# Side-chain swaps in a minibinder against an N-acetyltransferase

A phenylalanine in the C-terminal tail marks out this site on an N-acetyltransferase from Pseudomonadota: the first helix of our 78-residue minibinder gathers around its ring. Everything said here about structure and binding is computed, not measured.

Target sequence: MQTDAPLNGLIIRRAIADDGDSVKTIVDAAYSMYIERLGMLPNAMRSDYGALAESGNLYVLCDEQTILGAVLLTQKDDSIMVSNLVVHPDDQGKGYGRELMLFAESLAHELRLGAITLFTNELMHENIRLYSKTGFIETHRKTEGDFNRVYFRKSLNSPTFAFSEAPRN

Starting binder: MTEEEKIEIARKLYEELKKEVKKLPIKGRIKKYLSIGPSGSFFLLIKIDDEIDEVIVSDEIENLRKQAKKYIERKAKQ

A model of the two together, with the target as the first chain:
């Protein structure tokens, strides 16, 4: 009956190039604590977020002026690959990571794709546990350079309600 | 807010957007989708020639409306 209001008045939108520095700051704040565990700079901290925004594949969670989180979404075969998902540490624990993931599911559905996919480092046990509990199924593991990755896939359901454009001109 | 109220709100916004987008000097095939996702948020997707041109998600319709107006203004300048 009553739907919740999980974004708490925030929005999700495509990133623009000017968002890149803000996203980088959030990534650095959220990922720097993992440098010691991984023994290297996390791959997310190596990315050029201005360039990723220009690709059209970067999305941000924000109010009108403040970015609180981001996610990179790329089409791979029949799925949307979710990568570089981040929420500013001060805003973690509020469900925003889950909302960014639900956004990825909605986008994949609107693109007529059957799944979302992702990977995480095998040492990120909390992520592996979380994905397993939230409908992702491990598909494989792969060593890619110095990265030992665990891959997951989640099959998608239809949206609750939609309006769409009539046939083309 | 009830599901019925959300649907009516979304219908009104969709019809507003359809009128505004029709006035824009855009070449190509425009498709607009306004849906309510699993979390109850409003999801607006605009494609031009099967490429995503805009995506806006909000659980508050007025925030979505504001962002849609910015998109309309941006496209009107092109």
């Amino acid at each position: 009956m009553q739907t919740d209001a999980p974004l708490n008045g925030l929005i999700i939108r495509r990133a623009i190039a000017d968002d890149g520095d803000s996203v980088k700051t959030i990534v650095d704040a959220a990922y720097s604590m993992y440098i010691e565990r991984l023994g290297m700079l996390p791959n997310a901290m190596r990315s050029d977020y201005g360039a990723l925004a220009e690709s059209g594949n970067l999305y941000v969670l924000c109010d009108e002026q403040t970015i609180l989180g981001a996610v990179l979404l790329t089409q791979k075969d029949d799925s949307i690959m979710v990568s570089n998902l981040v929420v500013h540490p001060d805003d973690q624990g509020k469900g925003y990571g889950r909302e960014l993931m639900l956004f990825a599911e909605s986008l994949a559905h609107e693109l007529r794709l059957g799944a979302i996919t992702l990977f995480t480092n095998e040492l990120m046990h909390e992520n592996i546990r979380l994905y397993s509990k939230t409908g992702f199924i491990e598909t494989h593991r792969k060593t890619e350079g110095d990265f030992n990755r665990v891959y997951f896939r989640k099959s998608l359901n239809s949206p609750t309600f939609a309006f769409s454009e009539a046939p083309r001109n | 807010m009830t599901e019925e109220e959300k649907i009516e709100i979304a219908r009104k916004l969709y019809e507003e957007l359809k009128k505004e987008v029709k006035k824009l000097p855009i070449k190509g095939r425009i498709k607009k989708y306004l849906s309510i996702g699993p979390s109850g948020s409003f999801f607006l997707l605009i494609k031009i020639d099967d490429e995503i041109d805009e995506v806006i998600v909000s659980d508050e319709i007025e925030n979505l409306r504001k962002q849609a107006k910015k998109y309309i203004e941006r496209k009107a300048k092109q």

That phenylalanine is the target's F163, covered by binder I7, A10, R11 and Y14, while the binder's first strand pairs with the tail. Binder F43, on the second strand, rests on a target helix at F103, S106, L107 and E110. The third strand runs along the target's I11 to R14, and the following loop meets its N-terminal loop. Each variant is compared with the baseline, the best design so far.

1. If we introduce D59→G, in the loop after the third strand, predicted binding holds steady. The aspartate touched target L7 and hydrogen-bonded to the backbone of L7, N8 and G9. Glycine makes a main-chain bond to N8, binder S58 and E60 find backbone bonds nearby, and binder K66 loses its salt bridge to target E64. These changes seem to cancel, and the baseline stays.

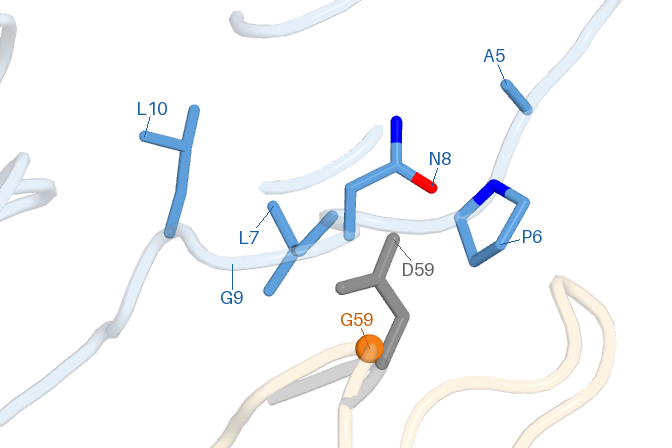
D59→G beside target L7, N8 and G9, with the old side chain gray, the new residue orange and the target blue. These views use one predicted model apiece and draw its polar contacts as dashes; the description keeps to bonds found in a majority of the models.

2. For D59→E with E60→D, in the same loop, the verdict is a predicted loss. D59 held the target's backbone from L7 to G9, and E60 lay against G9. The variant cannot be placed reliably, so we have no new contacts to read. Both charges are preserved, which suggests that reach matters, though either swap could be responsible. Neither is kept.

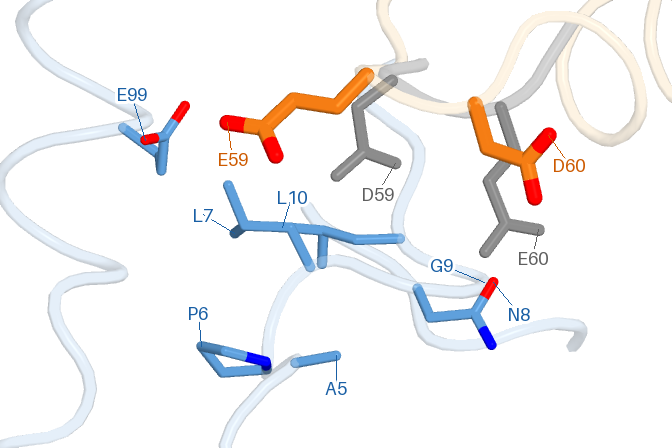
D59→E and E60→D near target L7, N8 and G9.

3. Introduce E3→Q in the first helix and you get a decline in predicted binding. The glutamate only grazed target T160, and the variant has no dependable binding geometry. So faint a contact does not explain the result. E3 stays.

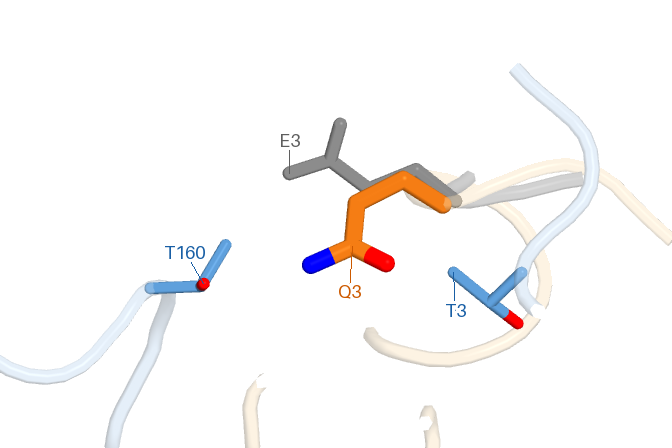
E3→Q, laid onto the earlier design's pose, with target T3 and T160.

4. The computed effect of V57→A, in the third strand, is favorable. Valine touched target I12 and F103; alanine keeps F103 and the main-chain bond to I12 but gives up the I12 packing. Binder P38 and S39 now reach target L102, and binder S58 bonds to the backbone of target L10. The smaller side chain probably lets its neighbors settle closer. This becomes the baseline.

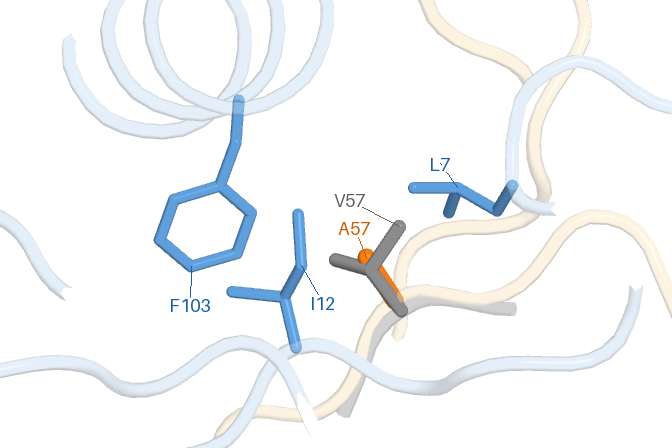
V57→A among target L7, I12 and F103.

5. If we introduce P38→V, in the loop after the first strand, we see tighter predicted binding. Proline touched only L102 of the target helix. Valine also covers E105 and S106, and its backbone hydrogen-bonds to S106. Elsewhere, binder D53 gains a backbone bond to target R14 as binder V55 slips off that arginine. Removing the proline ring may free the loop to fit the helix. We carry V38 forward.

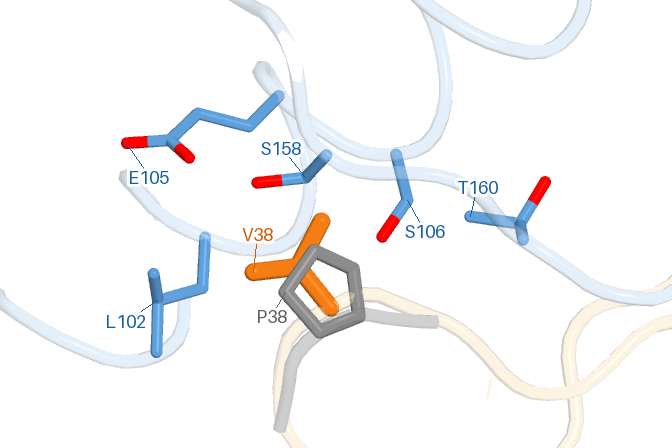
P38→V against target L102, E105 and S106.

6. For K32→R, in the first strand, the computed verdict is a loss. Lysine formed a salt bridge with target E165, whereas arginine finds no lasting partner, and binder S39 loses its hydrogen bond to target E99. Positive charge alone appears insufficient, perhaps because the broad guanidinium group fits poorly here. Lysine stays.

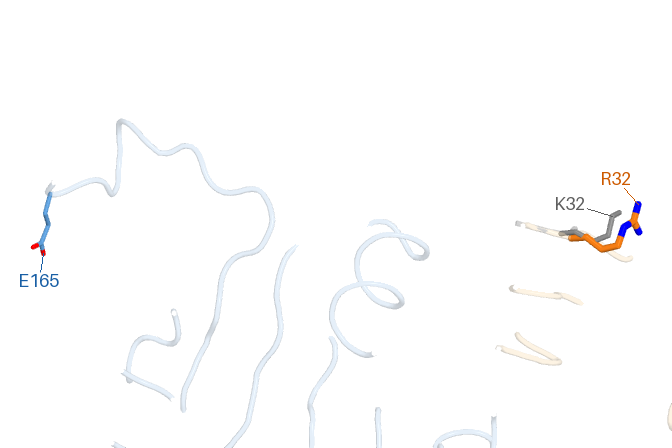
K32→R with target E165.

7. Introduce I52→V in the third strand together with D59→G and you get an improvement in predicted binding. Valine keeps the backbone bond to target R14 but packs less against R14 and L111. Glycine trades aspartate's contacts along target A5 to G9 for a main-chain bond to N8. Binder E54 and S58 gain bonds to the target's backbone and V55 reaches target L107, although S39 lets go of target E99. D59→G was neutral on the starting design, so the gain may come from valine, the pairing or the changed background. Both swaps join the baseline.

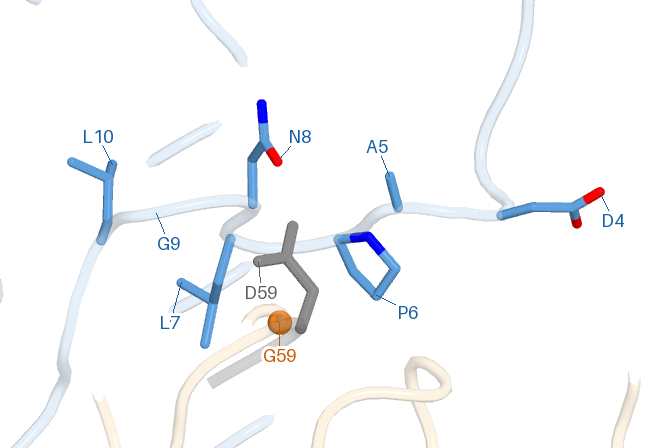
D59→G alongside the target's D4 to L10.

8. The modelled effect of Q67→E, in the second helix, is essentially null. Glutamate lies against target I11 and R13 as glutamine did, and adds a salt bridge to R13. Binder S39 regains target E99, and binder E54 touches target R14. The cost of desolvating the charges may offset the new bridge. The baseline is unchanged.

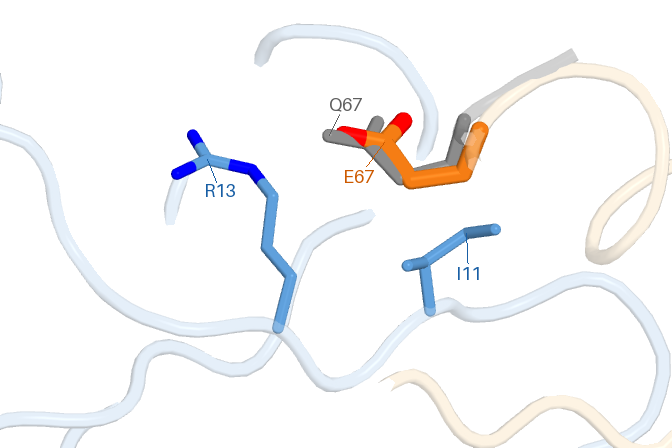
Q67→E beside target I11 and R13.

9. If we introduce D53→Y in the third strand and N63→F in the second helix, predicted binding is far looser. D53 bonded through its backbone to target R14, while N63 bonded to the backbone of target G9 and touched G9 and I11. No trustworthy pose emerges. Phenylalanine cannot supply asparagine's hydrogen bond, and either ring might crowd the interface, but we cannot separate their effects. Both are dropped.

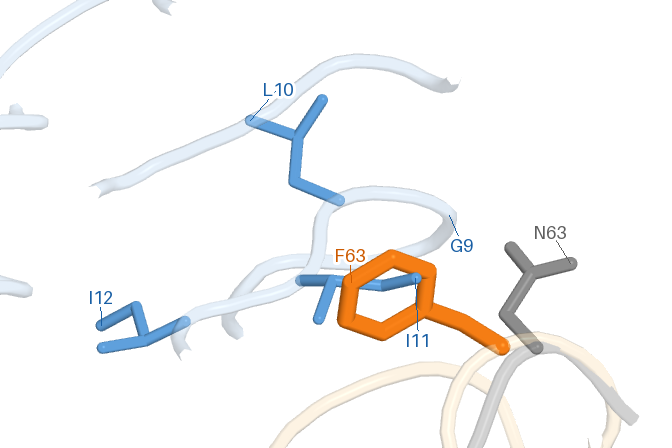
N63→F, laid onto the earlier design's pose, with the target's G9 to I12.

10. For L45→M in the second strand with S58→Y in the third, the verdict is a large predicted loss. L45 merely brushed target E110 and L111, whereas S58 hydrogen-bonded to the backbone of target N8 and L10. The variant's placement is uncertain. A bulky ring replacing a small, bonded serine is a plausible cause, though methionine may contribute. We keep neither.

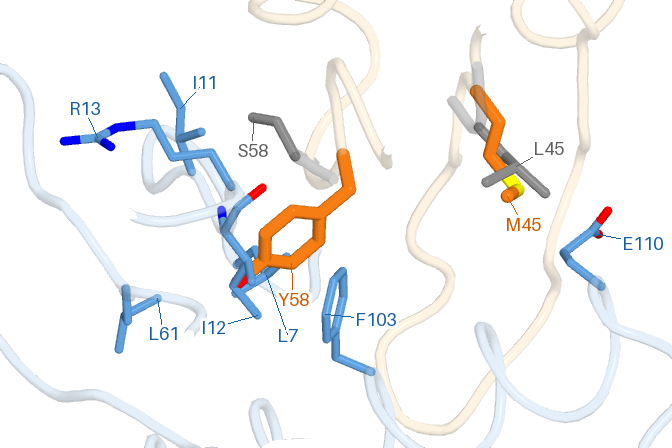
S58→Y and L45→M, laid onto the earlier design's pose, with target L7, I11, F103 and E110.

11. Introduce L34→Q in the first strand with V38→Y in the following loop and predicted binding declines. Glutamine retains the main-chain bond to target F163. Tyrosine keeps the contact with target E105 and the backbone bond to S106, exchanges S106 packing for L102 and H109, and bonds to the N157 backbone. Binder S39 and S58 gain contacts, but E54 loses its bond to target R14 and Q67 leaves target R13. These mixed changes do not identify a cause, and the baseline stands.

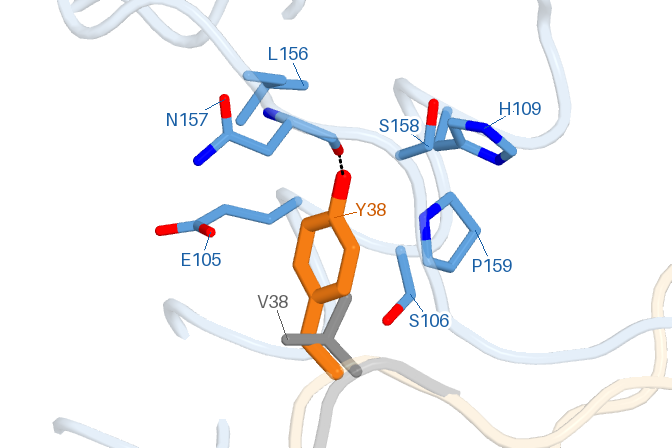
V38→Y near target E105, S106, H109 and N157.

12. The computed effect of two loop swaps, S39→N and E60→S, is favorable. S39 touched only target L102; asparagine also reaches P6 and hydrogen-bonds to E99, linking the target's helix and N-terminal loop. S60 keeps the main-chain bond to target N8 while shedding glutamate's packing against N8 and G9. Binder G59 gains a main-chain bond to target P6, while S58 loses its bond to target N8 and N63 its packing against target G9. Either swap may drive the gain, and both are carried forward.

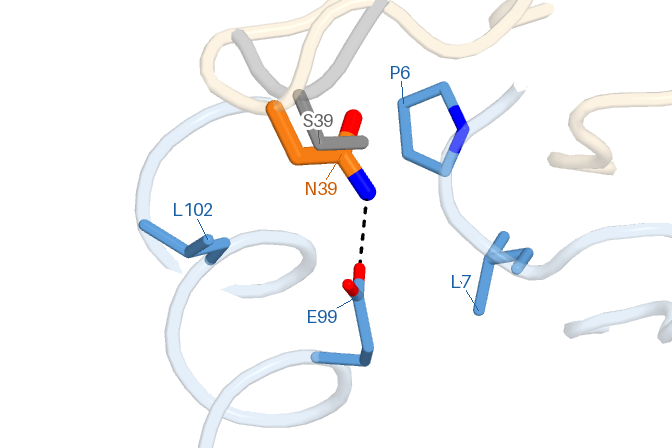
S39→N among target P6, L7, E99 and L102.

13. If we introduce Y33→I in the first strand, we see steady predicted binding. Isoleucine rests against target S164 as tyrosine did, although binder G59 loses its bond to target P6. The aromatic ring seems dispensable, but the swap brings no advantage and is not kept.

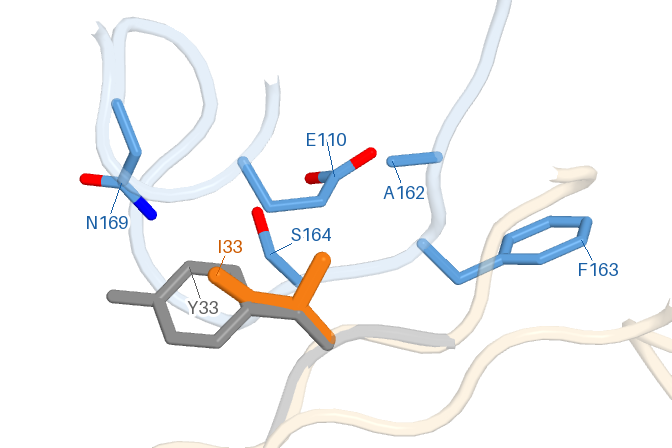
Y33→I beside target A162, F163 and S164.

14. For K32→M with Y33→I, the verdict is a predicted loss. The salt bridge to target E165 disappears, the packing against S164 fades, and both new side chains only skim the target. Since Y33→I alone was neutral on this baseline, losing the lysine is the likely cause: methionine has similar reach but no charge. The baseline stays.

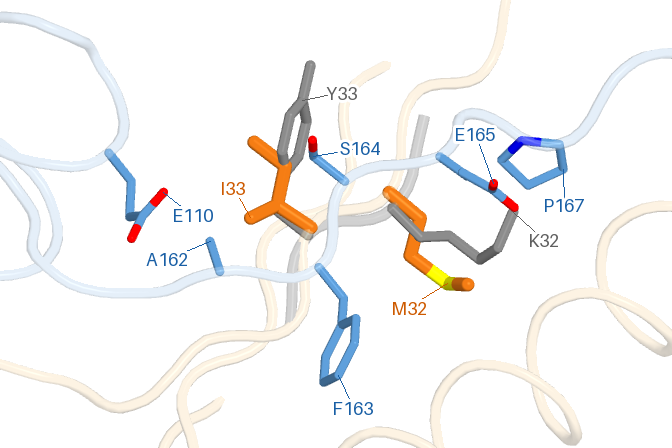
K32→M and Y33→I along target F163, S164 and E165.

15. Introduce Q67→E on the present baseline and you get no real shift in predicted binding. Glutamate again preserves the packing against target I11 and R13 and adds a salt bridge to R13. That charge pair appears to be worth little in either background, so Q67 stays.

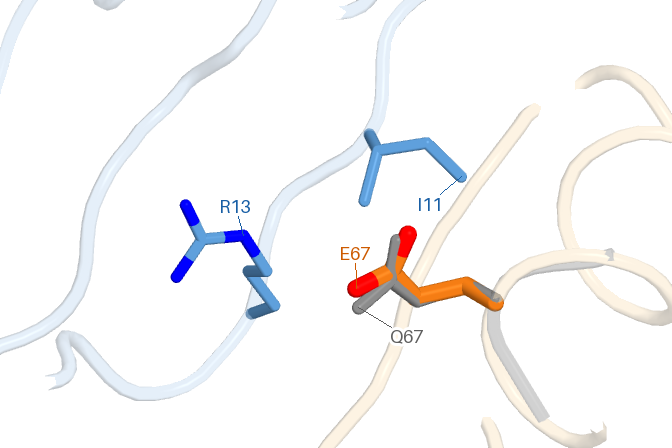
Q67→E with target I11 and R13.

The best design is variant 12, carrying P38→V, S39→N, I52→V, V57→A, D59→G and E60→S, and it is predicted to bind far better than the start.

Final binder: MTEEEKIEIARKLYEELKKEVKKLPIKGRIKKYLSIGVNGSFFLLIKIDDEVDEVIASGSIENLRKQAKKYIERKAKQ

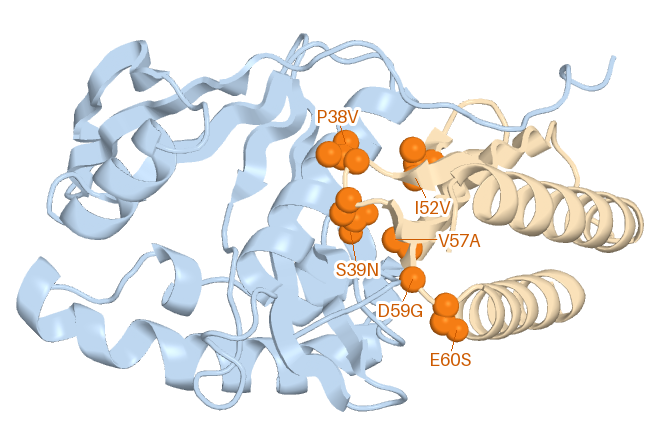
The final complex, with the target pale blue, the binder pale orange and side chains that differ from the start as orange spheres.

The predictions favor a binder that holds the target's tail, helix and N-terminal segment together. At the tail, the binder's first helix covers target F163, L34 pairs with its backbone, and position 32 does better with lysine facing target E165 than with arginine or methionine. Against the target helix, binder F43 supplies an aromatic contact that was never varied, and a compact valine beats proline at 38. Asparagine at 39 is favored in combination with serine at 60.

From the target's P6 to R14, the modelled interface relies largely on backbone hydrogen bonds and favors small binder residues: alanine at 57, and valine at 52 together with glycine at 59. An added salt bridge to target R13 offers no predicted benefit. The changes most worth avoiding appear to be aromatic rings in place of the binder's small polar D53, S58 and N63, although each was tried only alongside another swap.